Antibody replacements against a DUF7344 protein

The target was a DUF7344 domain-containing protein from the Haloferacaceae, possibly one domain of a longer chain.

Target sequence: MAAQGHSGTNRNRVQRVQDVLGDPRRRRVLRELADLPTEQVDFETLADRVAQTAPTDRERLASDLHHIHLPKLADLGVITYDAKHRTITHHTCRVADVLALASEALEHTR

The binder was an antibody Fv with a heavy chain (HC) and a light chain (LC), each numbered sequentially.

Starting sequences: VH: QVQLQQSRAELARPGASVKMSCKASGYDFTDHHMQWVKQRPGQALEWIGYIVLGNGFTKNNQKFKDKATLTADKSSSTAYMQLSSLTSDDSAVYYCARTDNRYDYWGQGTTLTVSS VL: DIVLTQSPAILSVTPGDSVSLSCRASQSVVRSLHWYQQRSHESPRLLITYASQLGSGIPSRFSGNGSGTDFTLNINSVETEDFGMYFCQQSADAPVTFGGGTKLEIK

Here is the predicted structure of the unmutated complex.
Amino acid sequence: MAAQGHSGTNRNRVQRVQDVLGDPRRRRVLRELADLPTEQVDFETLADRVAQTAPTDRERLASDLHHIHLPKLADLGVITYDAKHRTITHHTCRVADVLALASEALEHTR
Amino acid sequence: QVQLQQSRAELARPGASVKMSCKASGYDFTDHHMQWVKQRPGQALEWIGYIVLGNGFTKNNQKFKDKATLTADKSSSTAYMQLSSLTSDDSAVYYCARTDNRYDYWGQGTTLTVSS
Amino acid sequence: DIVLTQSPAILSVTPGDSVSLSCRASQSVVRSLHWYQQRSHESPRLLITYASQLGSGIPSRFSGNGSGTDFTLNINSVETEDFGMYFCQQSADAPVTFGGGTKLEIK
């Protein structure tokens, strides 16, 4: 019962980043957010941009963004999703840090 | 009070460089975009780019990639824009601005006059 | 770059009139279209964001509508402080672009 979880806490944070950003659909969302000229975007514009780079059924893609992908990214703290106004704010510093963590983790898969 | 305070008007010769500033106060702008915008008299506004004060990340309009250099000093909450190789086309008012949701904050503008 | 075309270039009205200003985009910006007011010698001021959402502190006599490529700013019962320039701006794609403006002036 004696071990502190400090190393485990860092590993769990890296694992959460890997779990969320291991999905290419969520990585695509972050790339599209990074390419925008402003920190805020409306939901429909984001969905259209993601659909152009990942051809899927637009209606299903929008449903998955709303119910799955944006909430998971928000839980990481890399975006804020305001469902009432249907806007997404990306947190540029946090997005860059998380993408760097994900890239480093993938390089050291073993 | 939220305020973006820009540096004083500049007069410069063709070929020179100038560096203007935008100091943020009354709110923490560290993790937000600071936009830079150019307005020539009687013409549409032009987007130059943005900088994130907290880490210095920038994105520039390609039109301005060789003209404007955006930097930041996090400790003073100040964004800077340096304009190089000045020509008369650079004579304009330059604004720093931030828009967040339904709020916007604009500096008062810095007028640059380039004349020989 | 996405071109925003505003019309009319000049609109002369009497206080109390209701007016509509047009902004047309060269390609769809969906709802990423914003309206700004700029009075003489002042910085721009956000009026409408995302086509129809009223900016903070903006009077309800201002409203916006549209999506895709065609957008309208409405001013119900123009007041004397409303005279000045009005610009649309898109944020759907880089670079951010602005319309050429509509000047609202007293008749």
């Amino acid at each position: 019962m004696a071990a502190q979880g400090h190393s485990g806490t860092n590993r769990n944070r890296v694992q959460r980043v890997q779990d969320v950003l291991g999905d290419p659909r969520r990585r695509r969302v972050l790339r599209e957010l990074a390419d925008l000229p402003t920190e805020q975007v409306d939901f429909e514009t984001l969905a259209d941009r993601v659909a152009q780079t990942a051809p899927t059924d637009r209606e299903r893609l929008a449903s998955d963004l709303h119910h799955i992908h944006l909430p998971k990214l928000a839980d990481l703290g890399v975006i804020t999703y305001d469902a009432k106004h249907r806007t997404i704010t990306h947190h540029t510093c946090r997005v860059a840090d998380v993408l760097a963590l994900a890239s480093e983790a993938l390089e050291h898969t073993r | 009070q939220v305020q973006l305070q820009q540096s004083r008007a500049e007069l410069a010769r063709p070929g020179a460089s100038v560096k203007m500033s935008c100091k943020a106060s009354g709110y923490d702008f560290t993790d937000h975009h600071m936009q830079w915008v150019k307005q020539r008299p009687g013409q549409a506004l032009e987007w130059i780019g943005y900088i994130v004060l907290g880490n210095g990340f920038t994105k520039n309009n390609q039109k301005f990639k060789d003209k404007a250099t955006l930097t930041a000093d996090k400790s003073s909450s100040t964004a800077y824009m340096q304009l190089s190789s000045l020509t008369s086309d650079d004579s304009a008012v330059y604004y720093c601005a931030r828009t967040d949701n339904r709020y916007d904050y604009w500096g008062q503008g810095t007028t640059l006059t380039v004349s020989s | 770059d996405i071109v925003l075309t505003q019309s009319p270039a000049i609109l002369s009205v009497t206080p109390g009139d209701s007016v509509s200003l047009s902004c047309r985009a060269s390609q769809s910006v969906v709802r990423s279209l914003h309206w700004y007011q700029q009075r003489s010698h002042e910085s721009p001021r956000l009026l409408i964001t995302y086509a129809s959402q009223l900016g903070s502190g903006i009077p309800s006599r201002f409203s916006g509508n549209g999506s895709g490529t065609d957008f309208t700013l409405n001013i119900n019962s123009v007041e004397t402080e409303d005279f000045g320039m009005y610009f649309c701006q898109q944020s759907a794609d880089a670079p951010v672009t602005f319309g050429g403006g509509t000047k609202l002036e007293i008749k």

The site spanned the target's Pro37 to Glu39 loop, strands around Gln40 and Thr89, and neighbouring helices. Binder residues are marked HC or LC; unmarked numbered residues belong to the target. All structures and outcomes here were computed, not measured. Each trial began from the reference, the best design so far, and only improvements were carried forward.

1. This trial put phenylalanine in place of LC Ser32, leucine in place of LC Tyr50, glycine in place of LC Ala92 and asparagine in place of LC Asp93. The serine had hydrogen-bonded to Asp42 and Thr45, the tyrosine to the Gln40 and Val41 backbone, and the others to Arg49. Predicted binding was far weaker than the reference's. No reliable pose emerged, perhaps because both hydroxyls were gone.

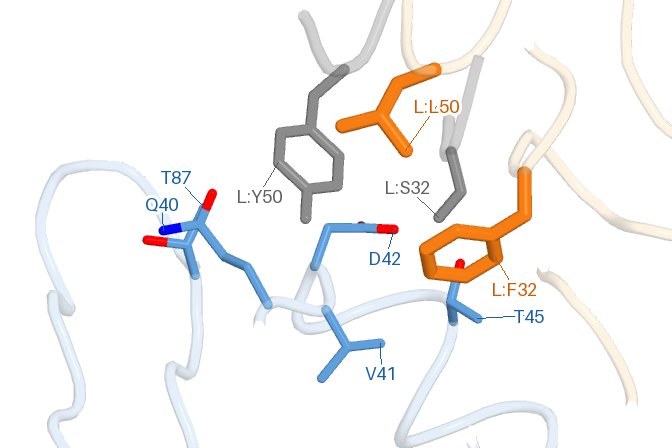
Phenylalanine at LC 32 and leucine at LC 50 near Gln40, Asp42 and Thr45, with old side chains gray, new ones orange and target residues blue. Each close-up shows one of several predicted models, with close polar atoms joined by dashes; a bond that most other predictions lack is treated as absent in the text.

2. Tryptophan went in place of LC Val29, tyrosine in place of LC Ser32, methionine in place of LC Tyr50 and isoleucine in place of LC Val96. The valines had grazed Thr45 and rested on Pro37, respectively, while the others flanked Asp42. The modelled interface was much less stable. The antibody could not be placed with confidence; the added rings may have crowded it.

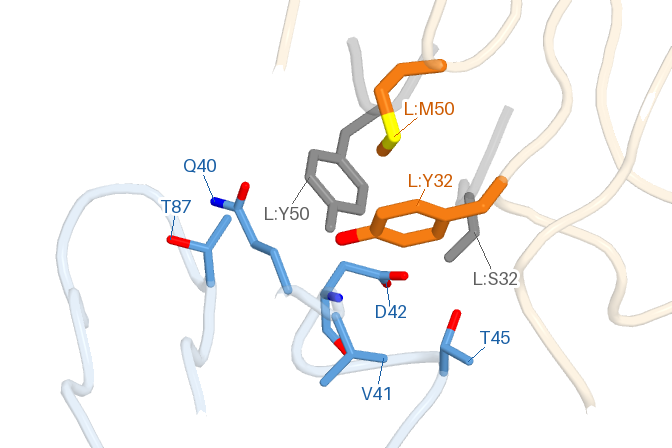
Tyrosine at LC 32 and methionine at LC 50 near Val41, Asp42 and Thr87.

3. Glutamate went in place of HC Asp31, which had brushed Cys93 and Arg94. With this replacement, expected affinity stayed put. The longer acid only skimmed Arg94, apparently trading one marginal contact for another.

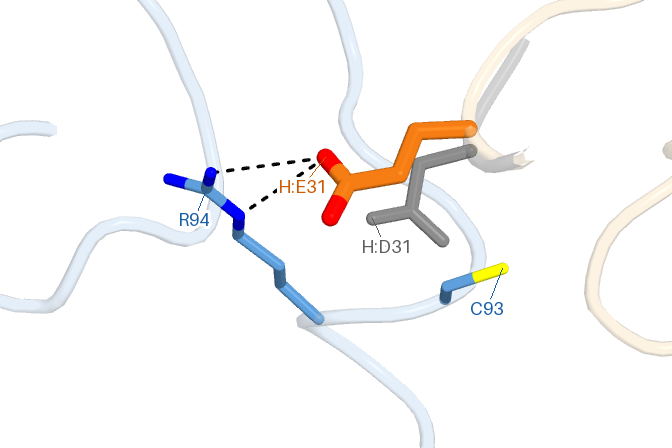
Glutamate at HC 31 beside Cys93 and Arg94.

4. This trial put arginine in place of HC Gln35, glutamate in place of HC Asp100, serine in place of HC Asn101 and lysine in place of LC Ser32. The glutamine had lain near Pro37 and Thr38, the aspartate and asparagine had met Gln40, and the serine had bonded to Asp42 and Thr45. The combination severely compromised predicted affinity. Its pose was uncertain, but long charged side chains may have lacked room, even with Asp42 available to pair with lysine.

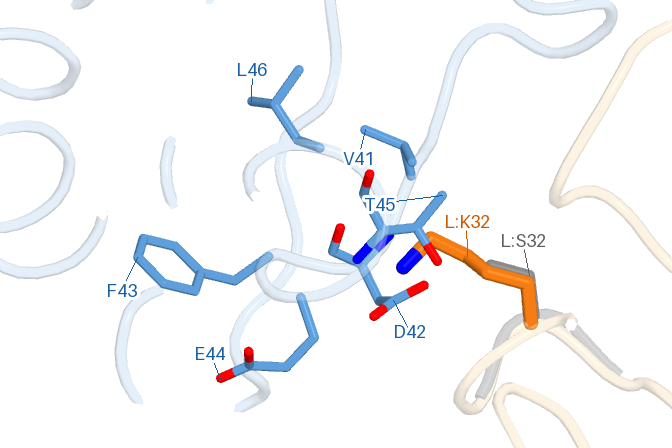
Lysine at LC 32 near Asp42 and Thr45, overlaid on the earlier design's pose.

5. Alanine went in place of HC His33, phenylalanine in place of HC Asn55, threonine in place of LC Gln53 and methionine in place of LC Ala92. The old residues had touched, in order, Thr38, Glu39 and Thr92; Cys93; His85; and Arg49. These replacements made computed binding weaker. Methionine added packing on Thr45 and Arg49, and phenylalanine still met Cys93, but threonine left His85. Alanine lost the histidine's side-chain hydrogen bonds, and HC His32 released Glu39, so a looser grip on that loop was a plausible cause.

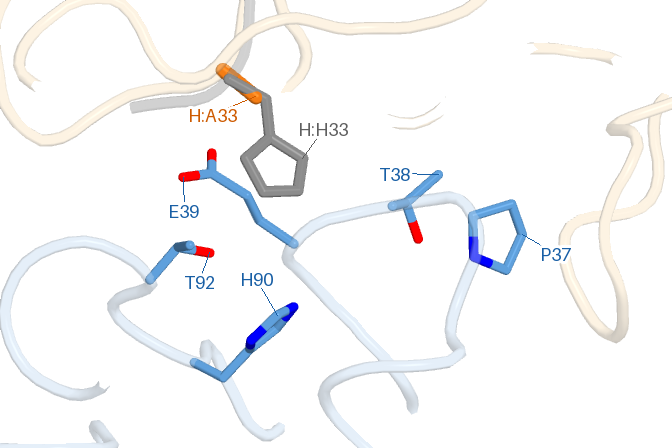
Alanine at HC 33 beside Thr38, Glu39 and Thr92.

6. The change was asparagine in place of LC Gln53, which had packed on His85 and bonded to its backbone. The predicted hold was neither tighter nor looser. The shorter amide scarcely reached His85, suggesting that this contact contributed little.

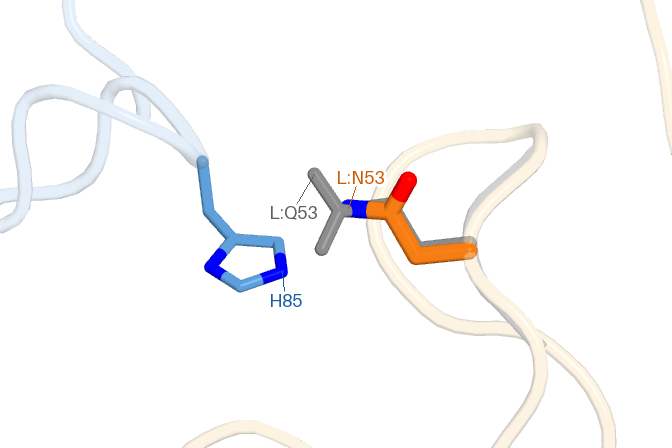
Asparagine at LC 53 beside His85.

7. Glycine went in place of LC Val30, which had leaned on Glu44. The variant was expected to bind on par with the reference. Glycine made no lasting contact; a hydrophobic side chain against a charged residue had probably offered little.

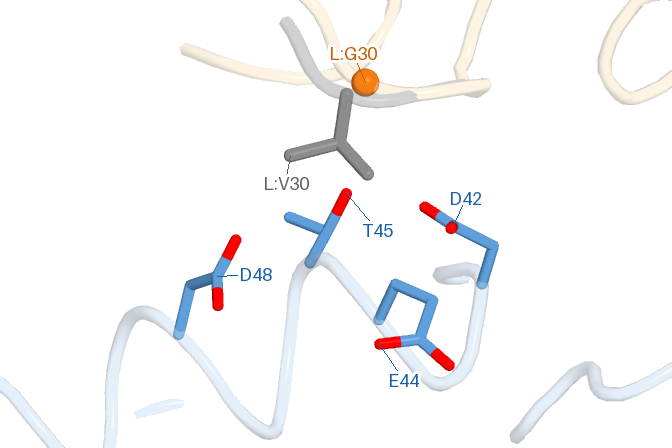
Glycine at LC 30 near Glu44 and Thr45.

8. Histidine went in place of HC Asp100, in the third HC binding loop, where the acid had only grazed Gln40. The interface was predicted to be more stable, and this design became the reference. The ring packed on Thr89, and HC Asn101 gained a side-chain hydrogen bond to Gln40. Removing a negative charge near Glu39 may also have helped.

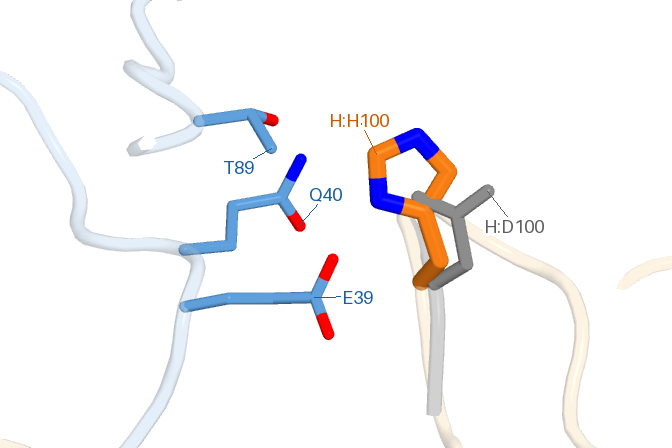
Histidine at HC 100 near Glu39, Gln40 and Thr89.

9. Tyrosine went in place of HC Asp31, which in the new reference packed on His91 and Cys93 and bonded to the Thr92 and Cys93 backbone. With tyrosine there, computed affinity decreased. Only packing on Cys93 remained, and a bulky neutral ring may have suited this spot near Arg94 less well than an acid.

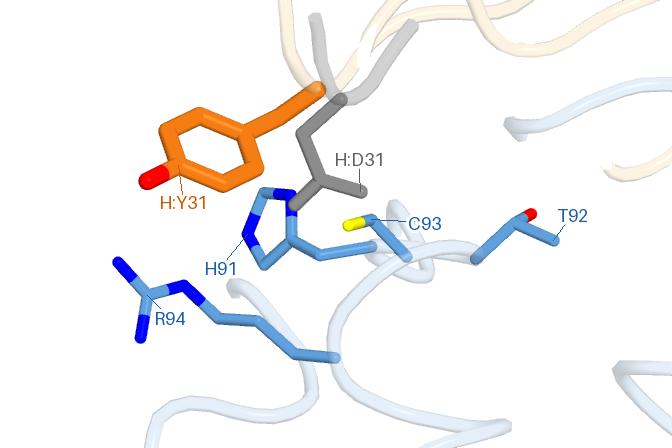
Tyrosine at HC 31 beside His91, Thr92, Cys93 and Arg94.

10. This trial put lysine in place of HC Asp31, serine in place of HC Asn55, alanine in place of HC His100 and valine in place of LC Ala94. The first two had touched Cys93, the histidine Thr89 and the alanine Pro37. The set greatly reduced predicted affinity. No dependable pose was found; a positive charge near Arg94 and loss of the histidine were both possible causes.

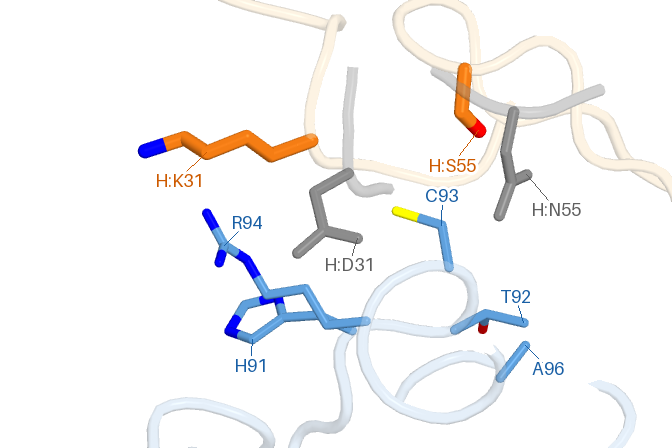
Lysine at HC 31 and serine at HC 55 near Thr92, Cys93 and Arg94.

11. Glutamate again went in place of HC Asp31, now that the aspartate engaged His91 through Cys93. This made modelled binding about the same. Yet glutamate held no persistent contact, and HC Val52 left Thr92. Lost hydrogen bonds alone therefore could not explain the tyrosine result; charge or bulk may have mattered more.

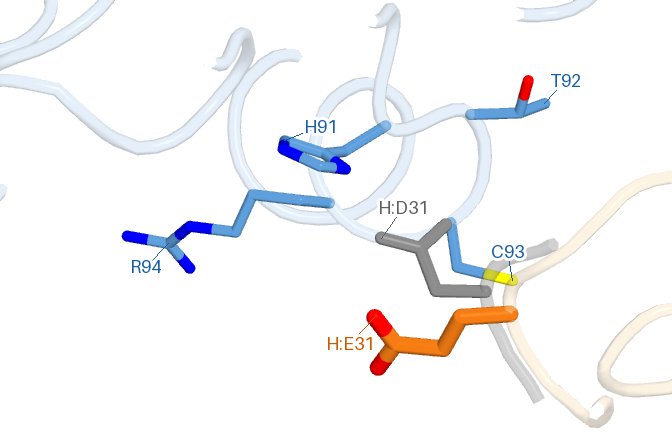
Glutamate at HC 31 near His91, Thr92, Cys93 and Arg94.

12. Tyrosine went in place of HC His33, alanine in place of HC Tyr50, threonine in place of LC Ser52 and glutamate in place of LC Gln53. The histidine had held Thr38 and Glu39, the tyrosine Pro37 and the glutamine His85, while the serine had no regular partner. The predicted hold was tighter, and the whole set entered the reference. HC Tyr33 covered Pro37 through Glu39 and hydrogen-bonded to His90, while the other new residues made little or no contact. HC Lys59 gained backbone bonds to Ala34 and Leu36, and LC Arg31 packed on Asp42, though HC Val52 left Thr92. The new ring's reach offered a likely explanation, but it was not tested alone.

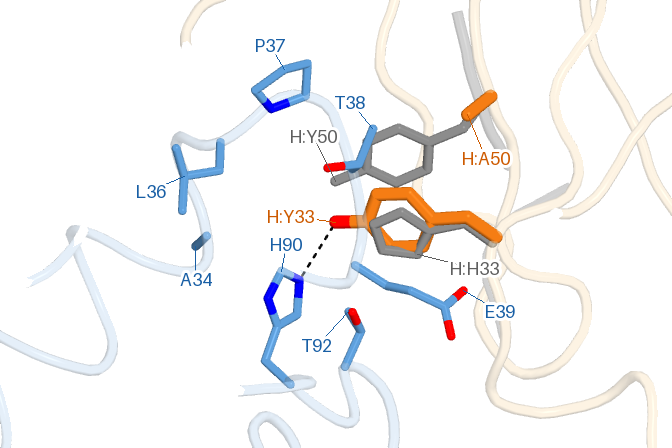
Tyrosine at HC 33 and alanine at HC 50 near Pro37, Glu39 and His90.

13. Asparagine went in place of LC Asp93, which had formed a salt bridge with Arg49. The variant was predicted to bind about as well as the reference. The amide still hydrogen-bonded to Arg49, and a new salt bridge from LC Arg31 to Glu44 may have compensated.

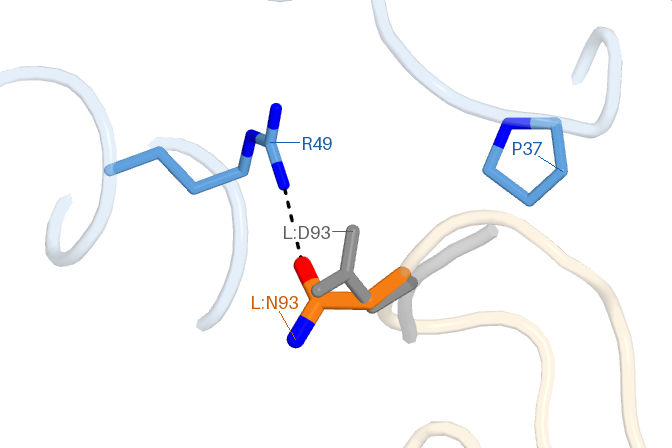
Asparagine at LC 93 near Pro37 and Arg49.

14. This trial put glycine in place of HC Lys59, serine in place of both LC Arg31 and LC Tyr50, and proline in place of LC Ala94. Lysine had bonded to the backbone of Ala34 through Leu36, and arginine to that of His85 and Arg86; tyrosine had covered Gln40 through Asp42 and Thr87, and alanine had met Pro37. The computed interface was far less stable. No convincing pose remained, probably because small residues could not reach the same partners.

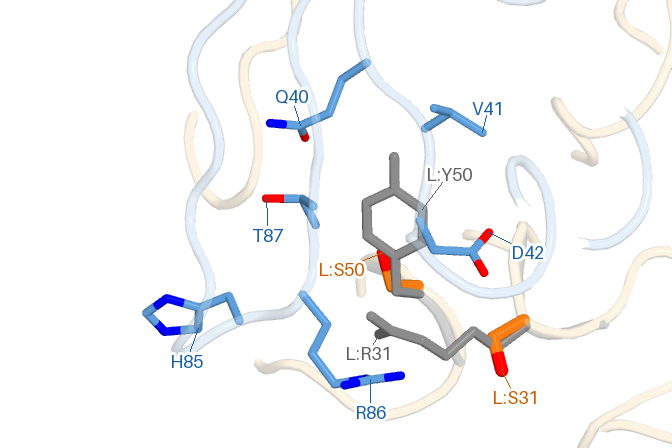
Serines at LC 31 and LC 50 near Gln40, Asp42 and His85, overlaid on the earlier design's pose.

15. Tyrosine returned in place of HC Ala50, which had no consistent contact. With this reversal, expected affinity held level. The ring packed on Pro37 and HC Tyr33 bonded to Thr92, but HC Lys59 lost its bonds to Ala34 and Asp35. Gains and losses seemed to cancel, suggesting that the alanine had not driven the improvement in trial 12.

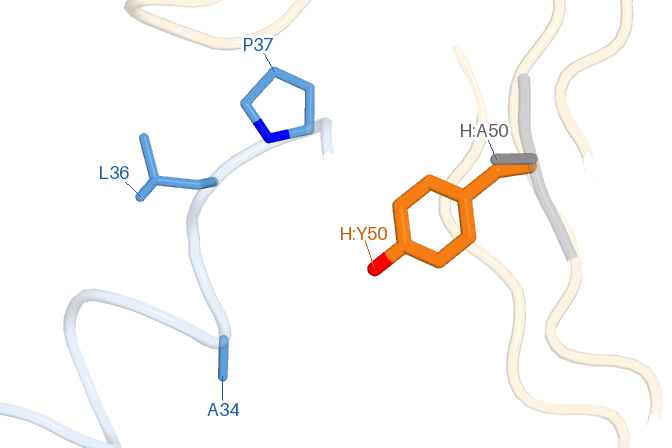
Tyrosine at HC 50 near Ala34, Leu36 and Pro37.

16. Glycine went in place of both HC Asp31 and LC Asp93, histidine in place of HC Tyr33 and leucine in place of LC Tyr50. The aspartates had held His91 through Cys93 and Arg49, respectively; the HC tyrosine had spanned Pro37 to His90, and the LC tyrosine had lain along the Gln40 strand. Predicted affinity suffered badly. Histidine kept Glu39 but missed Pro37 and His90, leucine merely brushed Asp42 and Thr87, and the glycines lost the aspartates' partners. HC Asn101 also lost its side-chain bond to Gln40, so the damage was probably shared.

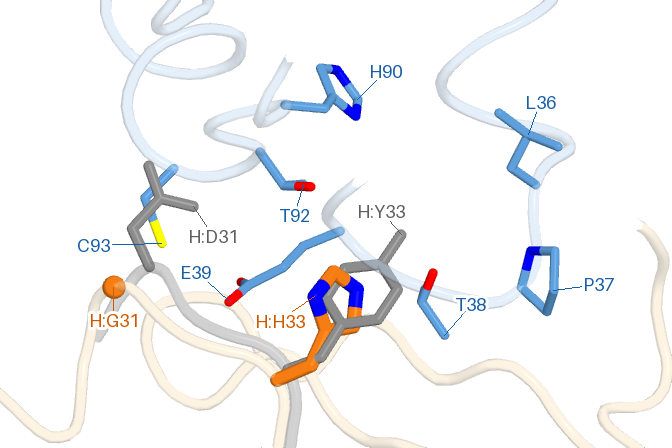
Histidine at HC 33 and glycine at HC 31 near Pro37, Glu39, His90 and Cys93.

17. Alanine went in place of LC Val30, which now sat loosely against Asp42, Glu44, Thr45 and Asp48. This left modelled binding essentially unchanged. Alanine packed on Glu44 and Thr45, and neighbouring LC residues gained backbone bonds, while HC Asp31 and HC Lys59 lost some contacts. As with glycine, a smaller residue seemed acceptable.

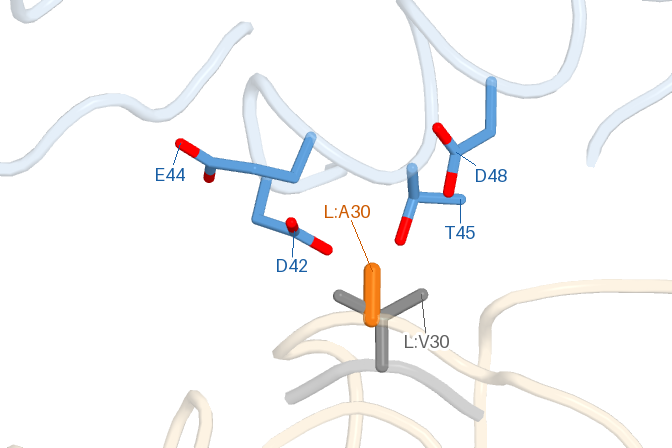
Alanine at LC 30 near Asp42, Glu44, Thr45 and Asp48.

18. The change was arginine in place of HC Gly54, which had just reached Cys93. The predicted hold was about as tight as before. Arginine packed on Cys93 and formed a salt bridge with Asp97, but HC Asp31 lost its backbone bonds nearby, possibly offsetting the gain.

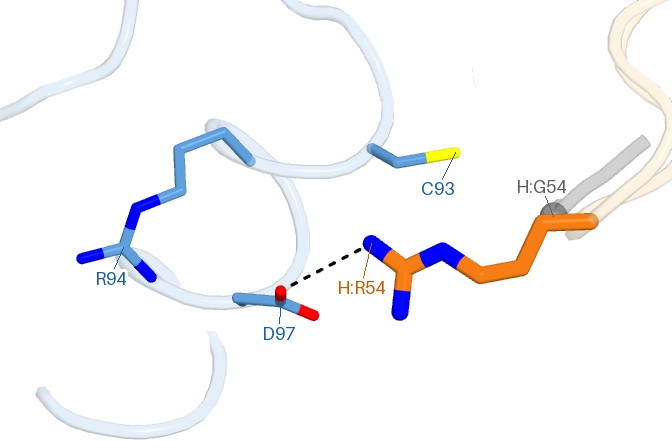
Arginine at HC 54 near Cys93, Arg94 and Asp97.

The best design was that of trial 12, carrying HC Tyr33, HC Ala50, HC His100, LC Thr52 and LC Glu53. It had a confidently modelled interface and far stronger predicted binding than the start.

Final sequences: VH: QVQLQQSRAELARPGASVKMSCKASGYDFTDHYMQWVKQRPGQALEWIGAIVLGNGFTKNNQKFKDKATLTADKSSSTAYMQLSSLTSDDSAVYYCARTHNRYDYWGQGTTLTVSS VL: DIVLTQSPAILSVTPGDSVSLSCRASQSVVRSLHWYQQRSHESPRLLITYATELGSGIPSRFSGNGSGTDFTLNINSVETEDFGMYFCQQSADAPVTFGGGTKLEIK

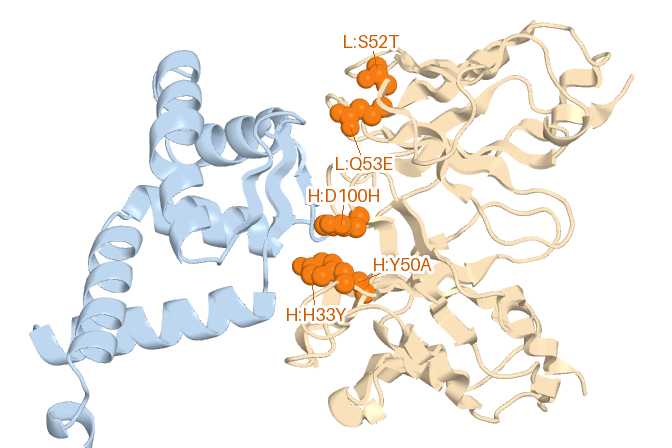
The final complex, with the target pale blue, the binder pale orange and side chains that differ from the start as orange spheres.

The predictions favored a close grip on the target from Pro37 through Asp42. Tyrosine at HC 33 supplied both packing and a hydroxyl for His90, while HC Trp47, LC Ala94 and LC Val96 gave Pro37 a hydrophobic seat. HC His32 and HC Arg98 paired with Glu39, HC Asn101 with Gln40, and the long HC Lys59 and LC Arg31 reached target backbone. Histidine rather than aspartate at HC 100 was the only isolated improvement, although its Thr89 contact was not evident in the final model.

The predictions also favored keeping tyrosine at LC 50, a small polar serine at LC 32 and an acid at HC 31. Every variant replacing either LC residue fared far worse, though always alongside other replacements. LC 30, LC 53, LC 93, HC 50 and HC 54 tolerated the single replacements tried. The changes to avoid appeared to be bulk at LC 32 or HC 31, loss of the ring at HC 33 or LC 50, and removal of several polar contacts at once.